# Fitting a minibinder to the loop and strands of an acyl dehydratase

An isoleucine sits on a loop of an acyl dehydratase from a Rhodospirillaceae bacterium, offering a nonpolar handhold beside strands that mix aromatic, polar and charged side chains. This was the site for a 74-residue minibinder.

Target sequence: MRYFEDIQIGDEQSFGKYSITEEEIIDFGKKFDPQPFHTDKEKAKTSAIGTLIASGWHTCAIFMRLFVDEYLDGGNGMPSPGVDNISWLKPVKPGDTLSVRVTVSSIRRSKSKPNRGIIKNFCEVINQNHETVLTMYTNGFVPVKNPVNITK

Starting binder: SELARRLERAAEKALEVAELLARRHGRPLTLQEAEEVVESRRRGQGVSEEDIEKHVPAGLAYLRANGLEIVPDN

Folding the sequences together gives this model.
């Protein structure tokens, strides 16, 4: 279990390997983002990108899968208060392999809950060509090991 | 003093981390972000919360003196 006291801004971790297929791009698109360039290979040829690409929301889902599998400690069970500043920087295409880099950008104690730390992570999804395709900030909670009152 | 040594070690590390974050973000740090880096690295050196807060201006001055661009909050 990772505690507030064990986390410092600038801590960085890279992980994950997810190979996205054409079939899953189409399936996700049909279900959740049924624009032609996510669902139909032939119609995608006349799109601005000129080929089938994954929905940006599909890339977010892949991020979350890798984040849960490799980064989150499921032991604290606290729900995330949200994410900020999602940016889709490059298309994701069939056959791409995606990984994640997480950099702690903020770590603070909660003023109202002394047993709770608040962590913000800068998260990058990176393809096989070392290009960042998605960025966002995730917010989360971590336990405080030695809860000493802080009057700020 | 021991406090002075801890603050010096924290300042060196804070500069390294601030440069990393600016590079990852692709932009300069805001004042709040720089303050948080200073505070975080001092805590990592065992500096008390009172002394962390008291010496934040000196930590920021160190970063600026070493060429770190810090922009206003917004």
């Amino acid at each position: 279990m990772r505690y507030f006291e064990d986390i410092q801004i600038g801590d960085e971790q890279s992980f994950g390997k997810y190979s996205i297929t054409e079939e899953e791009i189409i399936d996700f698109g049909k279900k959740f983002d049924p624009q032609p360039f996510h669902t139909d290979k032939e119609k995608a040829k006349t799109s601005a990108i000129g080929t089938l690409i994954a929905s940006g929301w599909h890339t977010c889902a892949i991020f979350m899968r890798l984040f849960v599998d490799e980064y989150l400690d499921g032991g604290n069970g606290m729900p995330s208060p949200g994410v900020d500043n999602i940016s889709w920087l490059k298309p994701v295409k069939p056959g791409d392999t995606l990984s994640v880099r997480v950099t702690v950008s903020s770590i603070r104690r909660s003023k109202s809950k002394p047993n709770r730390g608040i962590i913000k992570n800068f998260c990058e999804v990176i393809n096989q060509n070392h290009e960042t395709v998605l960025t966002m900030y995730t917010n989360g909670f971590v336990p405080v090991k030695n809860p000493v009152n802080i009057t700020k | 003093s021991e406090l002075a040594r801890r603050l010096e070690r924290a300042a060196e590390k804070a500069l390294e981390v601030a440069e990393l974050l600016a590079r990852r973000h692709g932009r300069p740090l805001t004042l709040q972000e720089a303050e948080e880096v200073v505070e975080s690295r001092r805590r990592g050196q065992g500096v008390s919360e009172e002394d962390i807060e008291k010496h934040v201006p000196a930590g920021l001055a160190y970063l600026r003196a070493n060429g770190l661009e810090i922009v206003p909050d917004n």

That isoleucine, target Ile9, began in contact with both helix 1 and helix 2 of the binder. In each round, a script edited the best binder so far, the incumbent, and the result was compared with it. Every structure and outcome here was computed, and none was measured.

## Helix 1 against the strands

Round 1 tried Leu21Met + Glu49Asn. Binder Leu21 rested against target Ile9 and Ser105, while Glu49, in helix 3, had no lasting contact. The design ranked lower. Met21 added target Thr103, and Asn49 reached the backbone of target Ile150 and lay against Thr151, so lost contacts do not explain the decline.

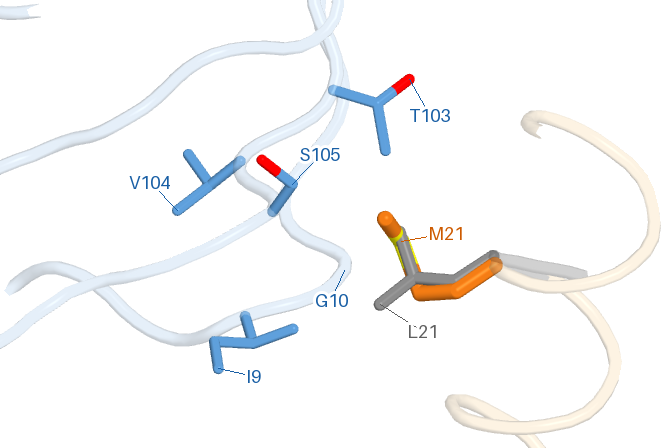
Leu21Met near target Ile9, Thr103 and Ser105, with the old side chain gray, the new one orange and target residues blue. Here and below, any dashes link polar atoms that lie close in one sampled model; the text follows the consensus of the predictions, so the two can differ.

Round 2 made the single edit Arg24Leu. The arginine formed a salt bridge with target Glu12 and leaned on target Phe122 and Arg101, the latter another positive charge. The modelled interface improved greatly, and this design became the incumbent. Leu24 settled against target Thr103 and Phe122, and binder Val17 gained target Gly10. Relieving charge repulsion and placing a compact nonpolar group beside the aromatic ring probably outweighed losing the salt bridge and some contacts elsewhere.

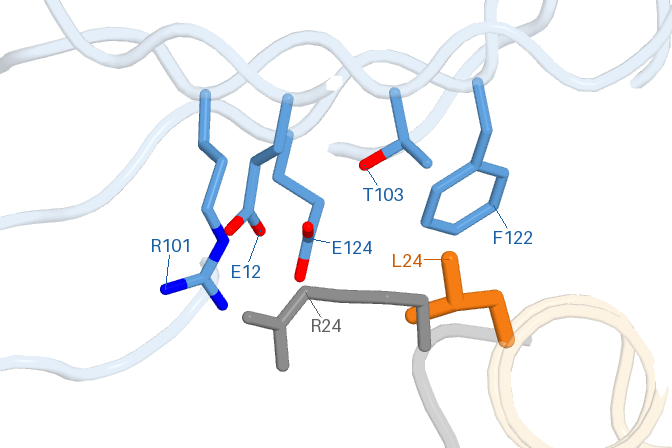
Arg24Leu among target Glu12, Arg101, Thr103 and Phe122.

Round 3 combined His25Met + Ser48Glu. Binder His25 lay against target Tyr137 and hydrogen-bonded to it, while Ser48, in a binder loop, had no stable partner. The pair scored far below the incumbent. Met25 still touched the tyrosine and Glu48 engaged nothing, making the missing hydrogen bond a plausible cause, though not an isolated one.

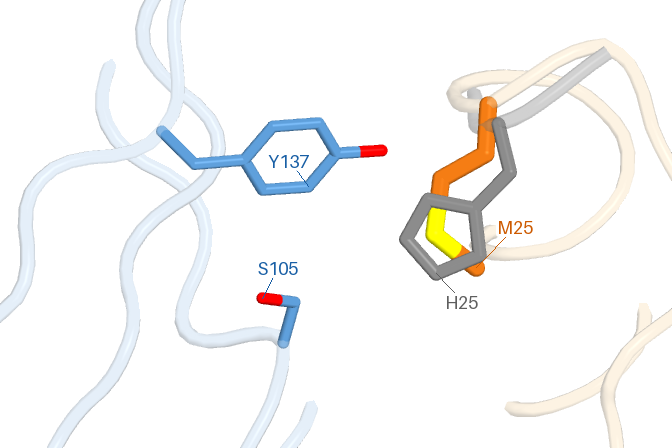
His25Met beside target Ser105 and Tyr137.

## Around the target's Ile9 loop

Round 4 tested Arg41Thr in helix 2, where the arginine lay along target Gln8 and hydrogen-bonded to the backbone of target Ile9. The edit was predicted to be damaging. Thr41 kept neither contact, perhaps because its short, branched side chain could not reach the loop.

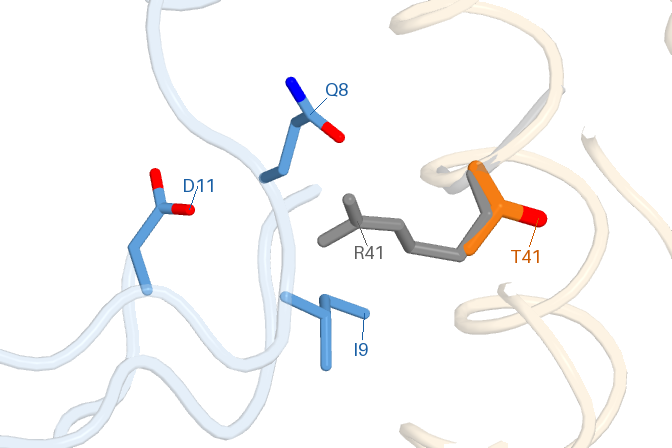
Arg41Thr near target Gln8, Ile9 and Asp11.

In round 5, Arg41Gly + Ser48Val replaced the same arginine and the unengaged loop serine. The modelled interface deteriorated. Neither new residue held on to the target. Glycine has no side chain to offer and also tends to loosen helices, which may have contributed.

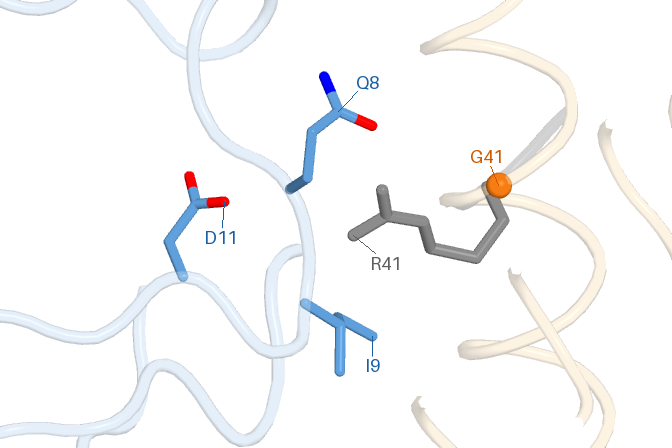
Arg41Gly near target Gln8, Ile9 and Asp11.

Round 6 brought Val17Ile + Glu49Arg. Binder Val17 sat against target Ile9 and Gly10, and Glu49 grazed target Lys152. The result ranked lower. Ile17 kept the same partners, while Arg49 came close to target Arg109. Repulsion between the arginines or extra bulk at the loop could have been responsible.

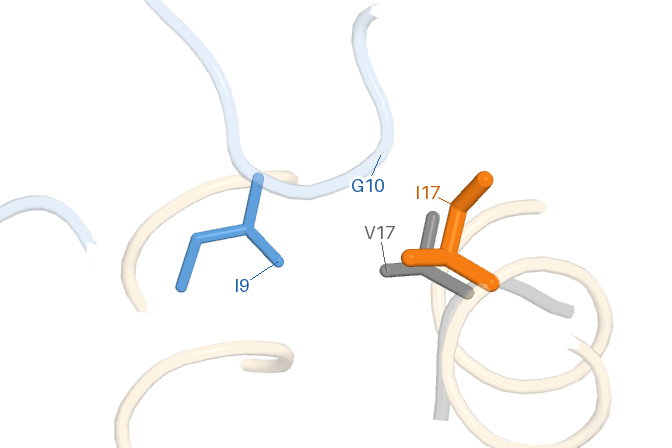
Val17Ile beside target Ile9 and Gly10.

## The target's Phe122 patch

Round 7 tried Leu24Glu + Val37Met. Binder Leu24 covered target Thr103 and Phe122, and Val37 touched target Ile9. The design scored far below the incumbent and could not be placed reliably on the target. A charge on a largely nonpolar contact is a plausible liability, but the longer residue at 37 may also have mattered.

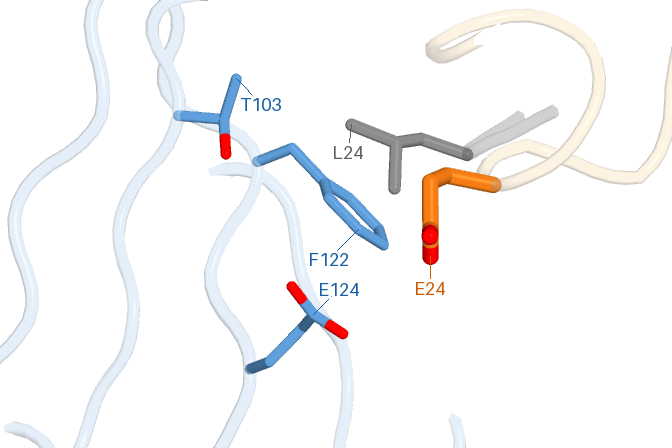
Leu24Glu with target Thr103, Phe122 and Glu124.

Round 8, Leu24Trp + Glu49Trp, replaced that leucine again, along with the glutamate that brushed target Lys152. It ranked much lower. The binder's placement was too uncertain to read contacts from, though tryptophan may be too large for the space leucine occupied.

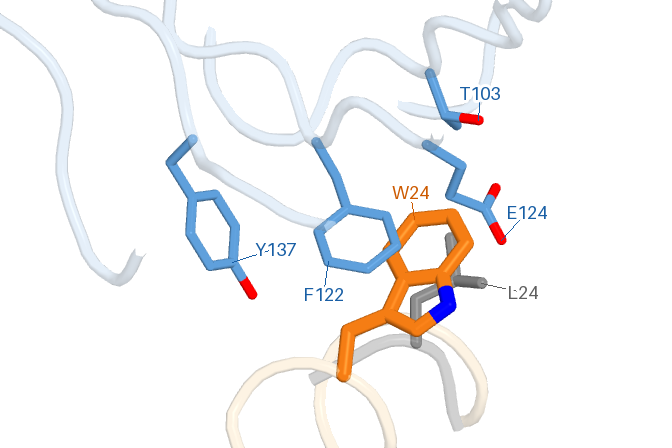
Leu24Trp with target Thr103, Phe122, Glu124 and Tyr137.

## The flanks of helices 1 and 2

Round 9 introduced Leu31Arg at a helix 2 position with no persistent target contact. The edit was predicted to be tolerated, ranking about level, and the incumbent stayed. Arg31 found no partner either, which probably explains why such different chemistry mattered so little.

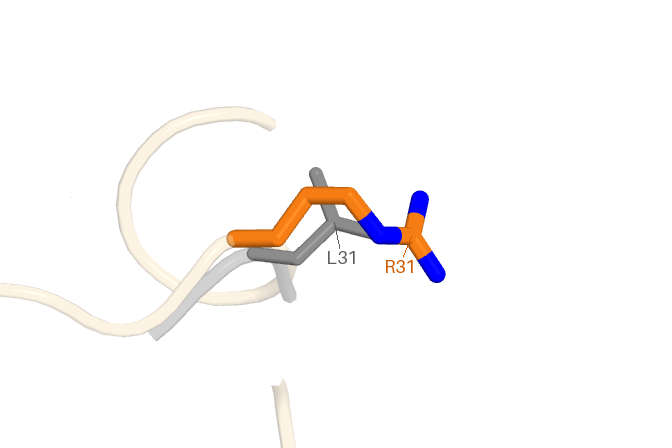
Leu31Arg, with no target residue close enough to be drawn.

Round 10 paired Leu20Ile + Arg41Ser. Binder Leu20 skimmed target Thr103, and Arg41 still held target Gln8 and the Ile9 backbone. The edits were expected to reduce affinity. Both new residues lacked steady contacts, and serine, like threonine, may have been too short at 41.

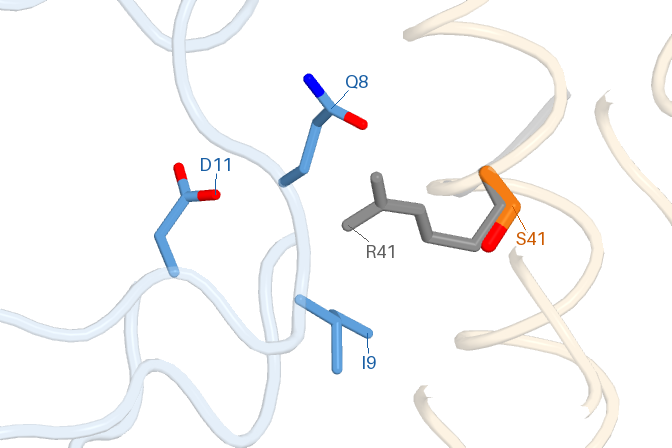
Arg41Ser near target Gln8, Ile9 and Asp11.

Round 11 made Glu12Val + Leu20Lys in helix 1. The binder's Glu12 had no regular partner, and Leu20 had only its glancing contact with target Thr103. The modelled interface improved, and both edits were carried forward. Lys20 formed a salt bridge with the target's own Glu12, while Val12 stayed unengaged. The charge pair is the likelier explanation, although neither edit was tested alone.

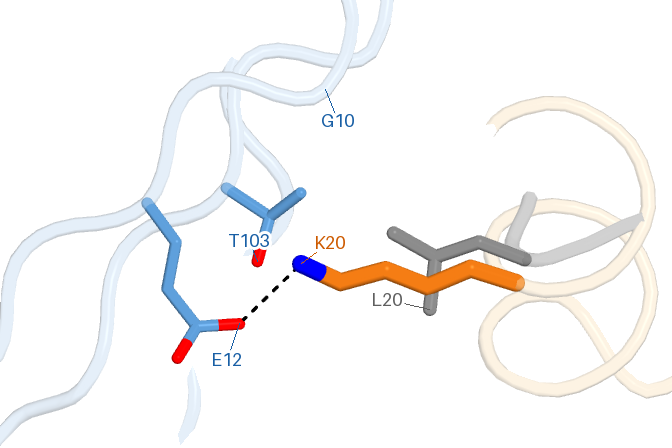
Leu20Lys beside target Gly10, Glu12 and Thr103.

In round 12, Arg42Met + Pro57Ala changed positions in helices 2 and 3 that lacked stable target contacts. The design scored about the same as the incumbent and was not kept. The replacements also stayed clear of the target, consistent with the flat result.

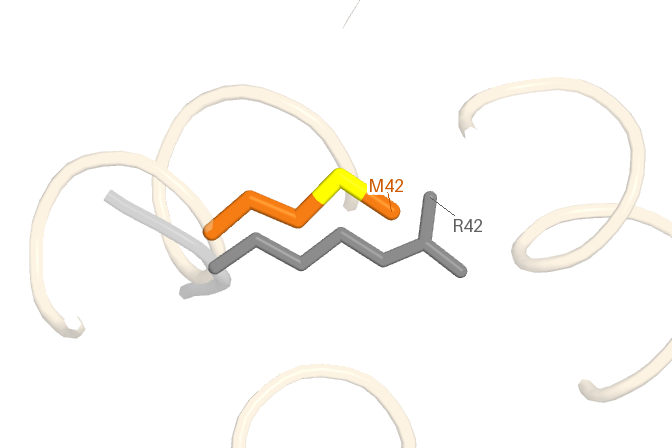
Arg42Met, with no target residue near enough to show.

## Where both helices meet the loop

Round 13 tested Val17Ala + Val37Phe. Binder Val17 covered target Ile9 and Gly10, while Val37 now only brushed Ile9. The pair was predicted to be severely damaging. Phe37 pressed against target Ile9, but Ala17 lost its contacts, and binder Arg41 let go of target Gln8, Ile9 and Asp11. New contacts from binder Glu49 to target Arg109 and Val148 did not compensate. Moving bulk from one helix to the other may have unseated the loop.

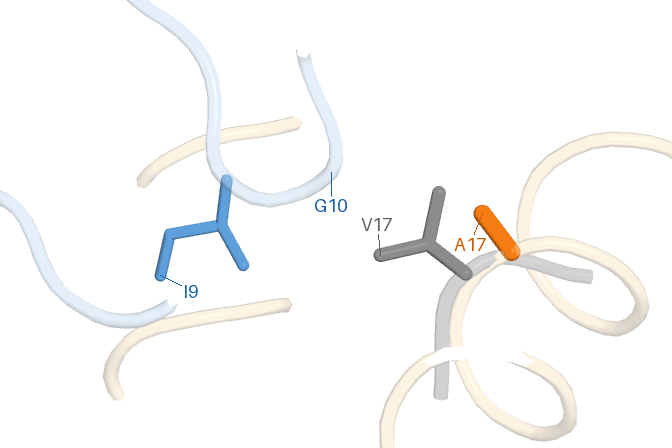
Val17Ala beside target Ile9 and Gly10.

Round 14 combined Glu19Arg + Arg41Leu. Binder Glu19 had no steady partner, whereas Arg41 touched target Gln8, hydrogen-bonded to the Ile9 backbone and formed a salt bridge with target Asp11. The design ranked higher and became the incumbent. Yet Leu41 only grazed target Gln8 and Ile9, and Arg19 engaged nothing, so the contacts do not explain the gain. Leucine suits a helix better than threonine, glycine or serine, which might have helped, as might the charge reversal at 19.

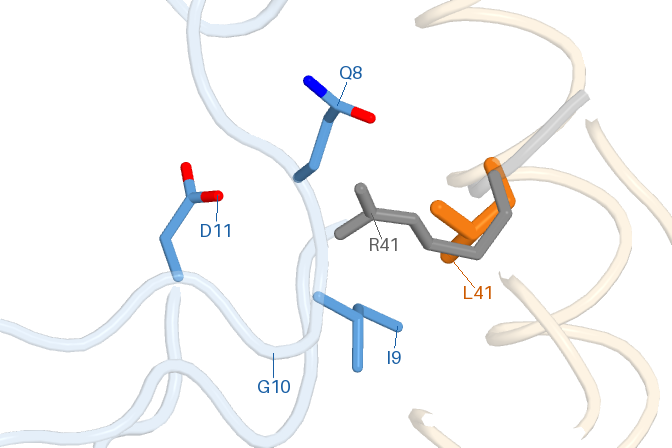
Arg41Leu near target Gln8, Ile9, Gly10 and Asp11.

Round 15 tried Lys20Ser + Glu39Asn. Binder Lys20 was paired with target Glu12, and Glu39 had no lasting contact. The modelled interface deteriorated sharply. Neither replacement engaged the target, which strengthened the inference that the salt bridge was valuable.

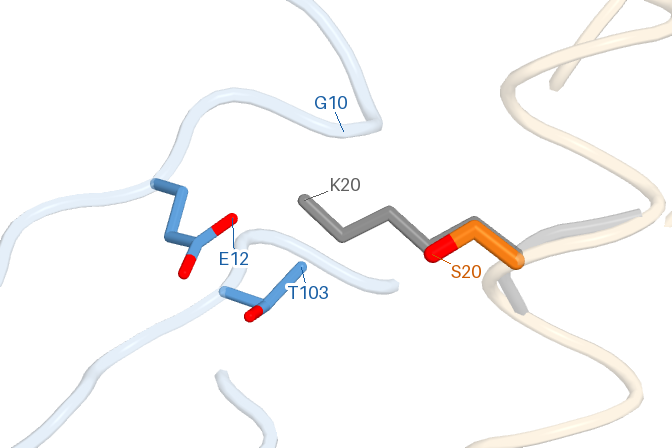
Lys20Ser beside target Gly10, Glu12 and Thr103.

Round 16 made Glu36Tyr + Leu41Asn. Binder Glu36 hydrogen-bonded to target Ser106, and Leu41 lightly touched target Gln8 and Ile9. The edits were expected to reduce affinity greatly. Tyr36 lay against target Arg108 without the hydrogen bond, while Asn41 remained at the loop's edge. The lost bond and asparagine's poor fit to helices are both possible causes.

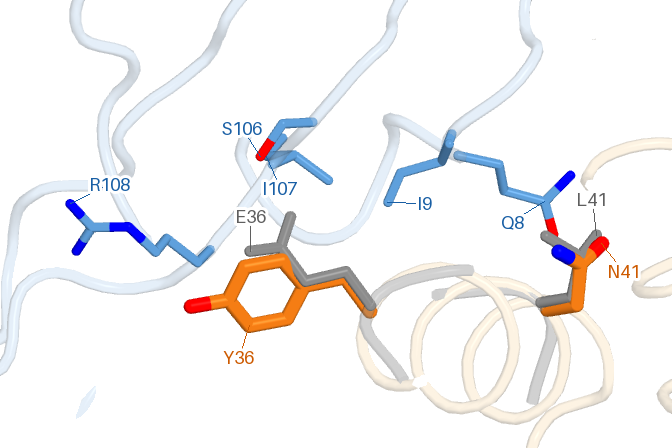
Glu36Tyr + Leu41Asn with target Gln8, Ile9, Ser106 and Arg108.

In round 17, Leu21Ile + Leu41Tyr replaced one leucine resting on target Ser105 and another skimming target Gln8 and Ile9. The design scored below the incumbent. Ile21 added target Ile9, and Tyr41 lay along target Gln8 and restored the backbone hydrogen bond to Ile9. Further contacts appeared elsewhere, although binder Val17 lost target Gly10. With so much gained, the contacts give no clear reason for the decline.

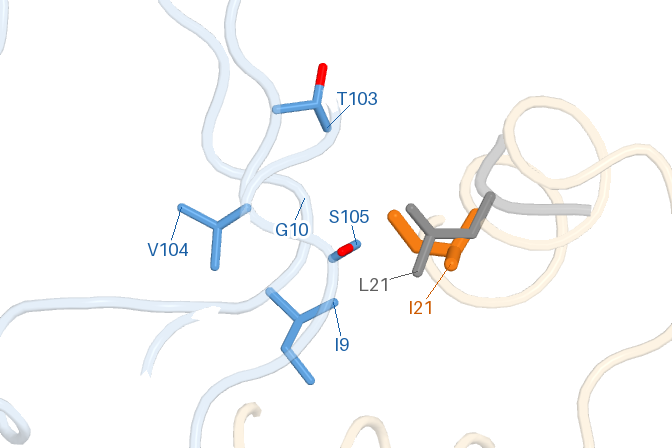
Leu21Ile among target Ile9, Gly10, Thr103 and Ser105.

## The target's aromatic pair, Phe122 and Tyr137

Round 18 tested Val17Asn + Leu24Trp. Binder Val17 met target Ile9 and Gly10, and Leu24 met target Thr103 and Phe122. The result ranked far lower. Trp24 kept leucine's partners, but Asn17 lost target Gly10, and the bridge from binder Lys20 to target Glu12 disappeared. A polar group against the isoleucine, a bulky ring at 24, or both may have shifted helix 1.

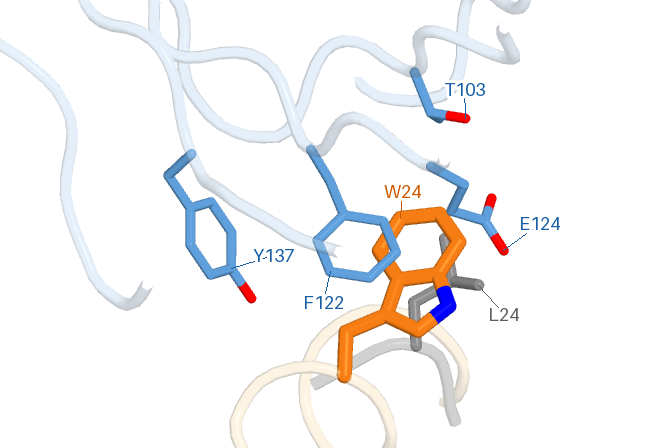
Leu24Trp near target Thr103, Phe122, Glu124 and Tyr137.

Round 19 paired His25Phe + Gly44Leu. Binder His25 rested on target Tyr137 and hydrogen-bonded to it, while Gly44 just reached target Gln8. The edits were predicted to be highly damaging, and no dependable bound arrangement emerged. Phenylalanine cannot supply histidine's hydrogen bond, and leucine may have crowded the loop, but their effects could not be separated.

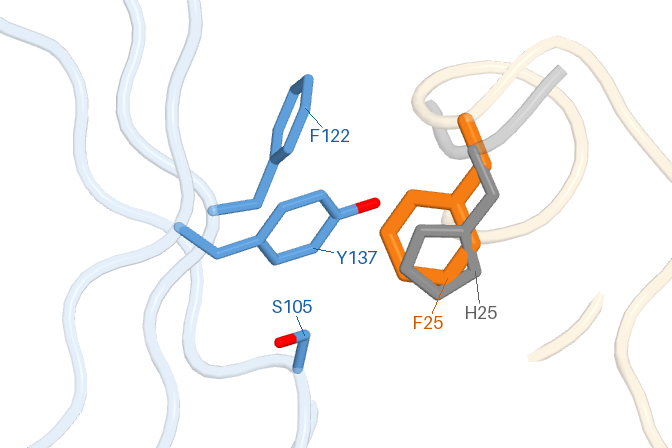
His25Phe with target Ser105, Phe122 and Tyr137.

## The interface as a whole

The best design came from round 14 and ranked far higher than the start. It carried Glu12Val + Glu19Arg + Leu20Lys + Arg24Leu + Arg41Leu.

Final binder: SELARRLERAAVKALEVARKLARLHGRPLTLQEAEEVVESLRRGQGVSEEDIEKHVPAGLAYLRANGLEIVPDN

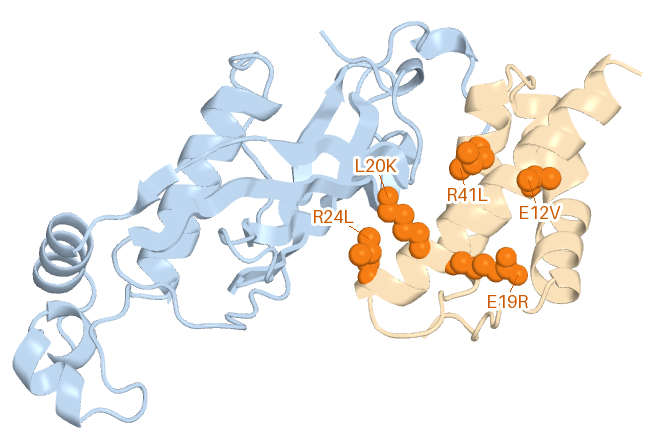
The final complex, with the target pale blue, the binder pale orange and side chains that differ from the start as orange spheres.

The predictions favor a medium-sized nonpolar residue at binder position 24, against target Thr103 and Phe122. Leucine there was the only gain traced to a single edit. On evidence from paired edits, they also favor a helix 1 with a compact Val17 on target Ile9 and Gly10, a positive Lys20 reaching target Glu12, Leu21 on target Ser105, and a hydrogen-bonding His25 at target Tyr137.

On helix 2, the favored design kept Glu36 bonded to target Ser106 and Val37 against target Ile9, with leucine at 41 despite its slight contact. Binder Ser40 bonded to the target's Ile9 backbone and Arg43 lay on target Phe4, though neither was varied.

The predictions argue against charge or great bulk at binder position 24, against losing the polar partnerships at 20, 25 and 36, against resizing the valines at 17 and 37, and against small residues that suit helices poorly at 41. They favor side chains matched to their patch in size and chemistry over those that simply touch more of the target.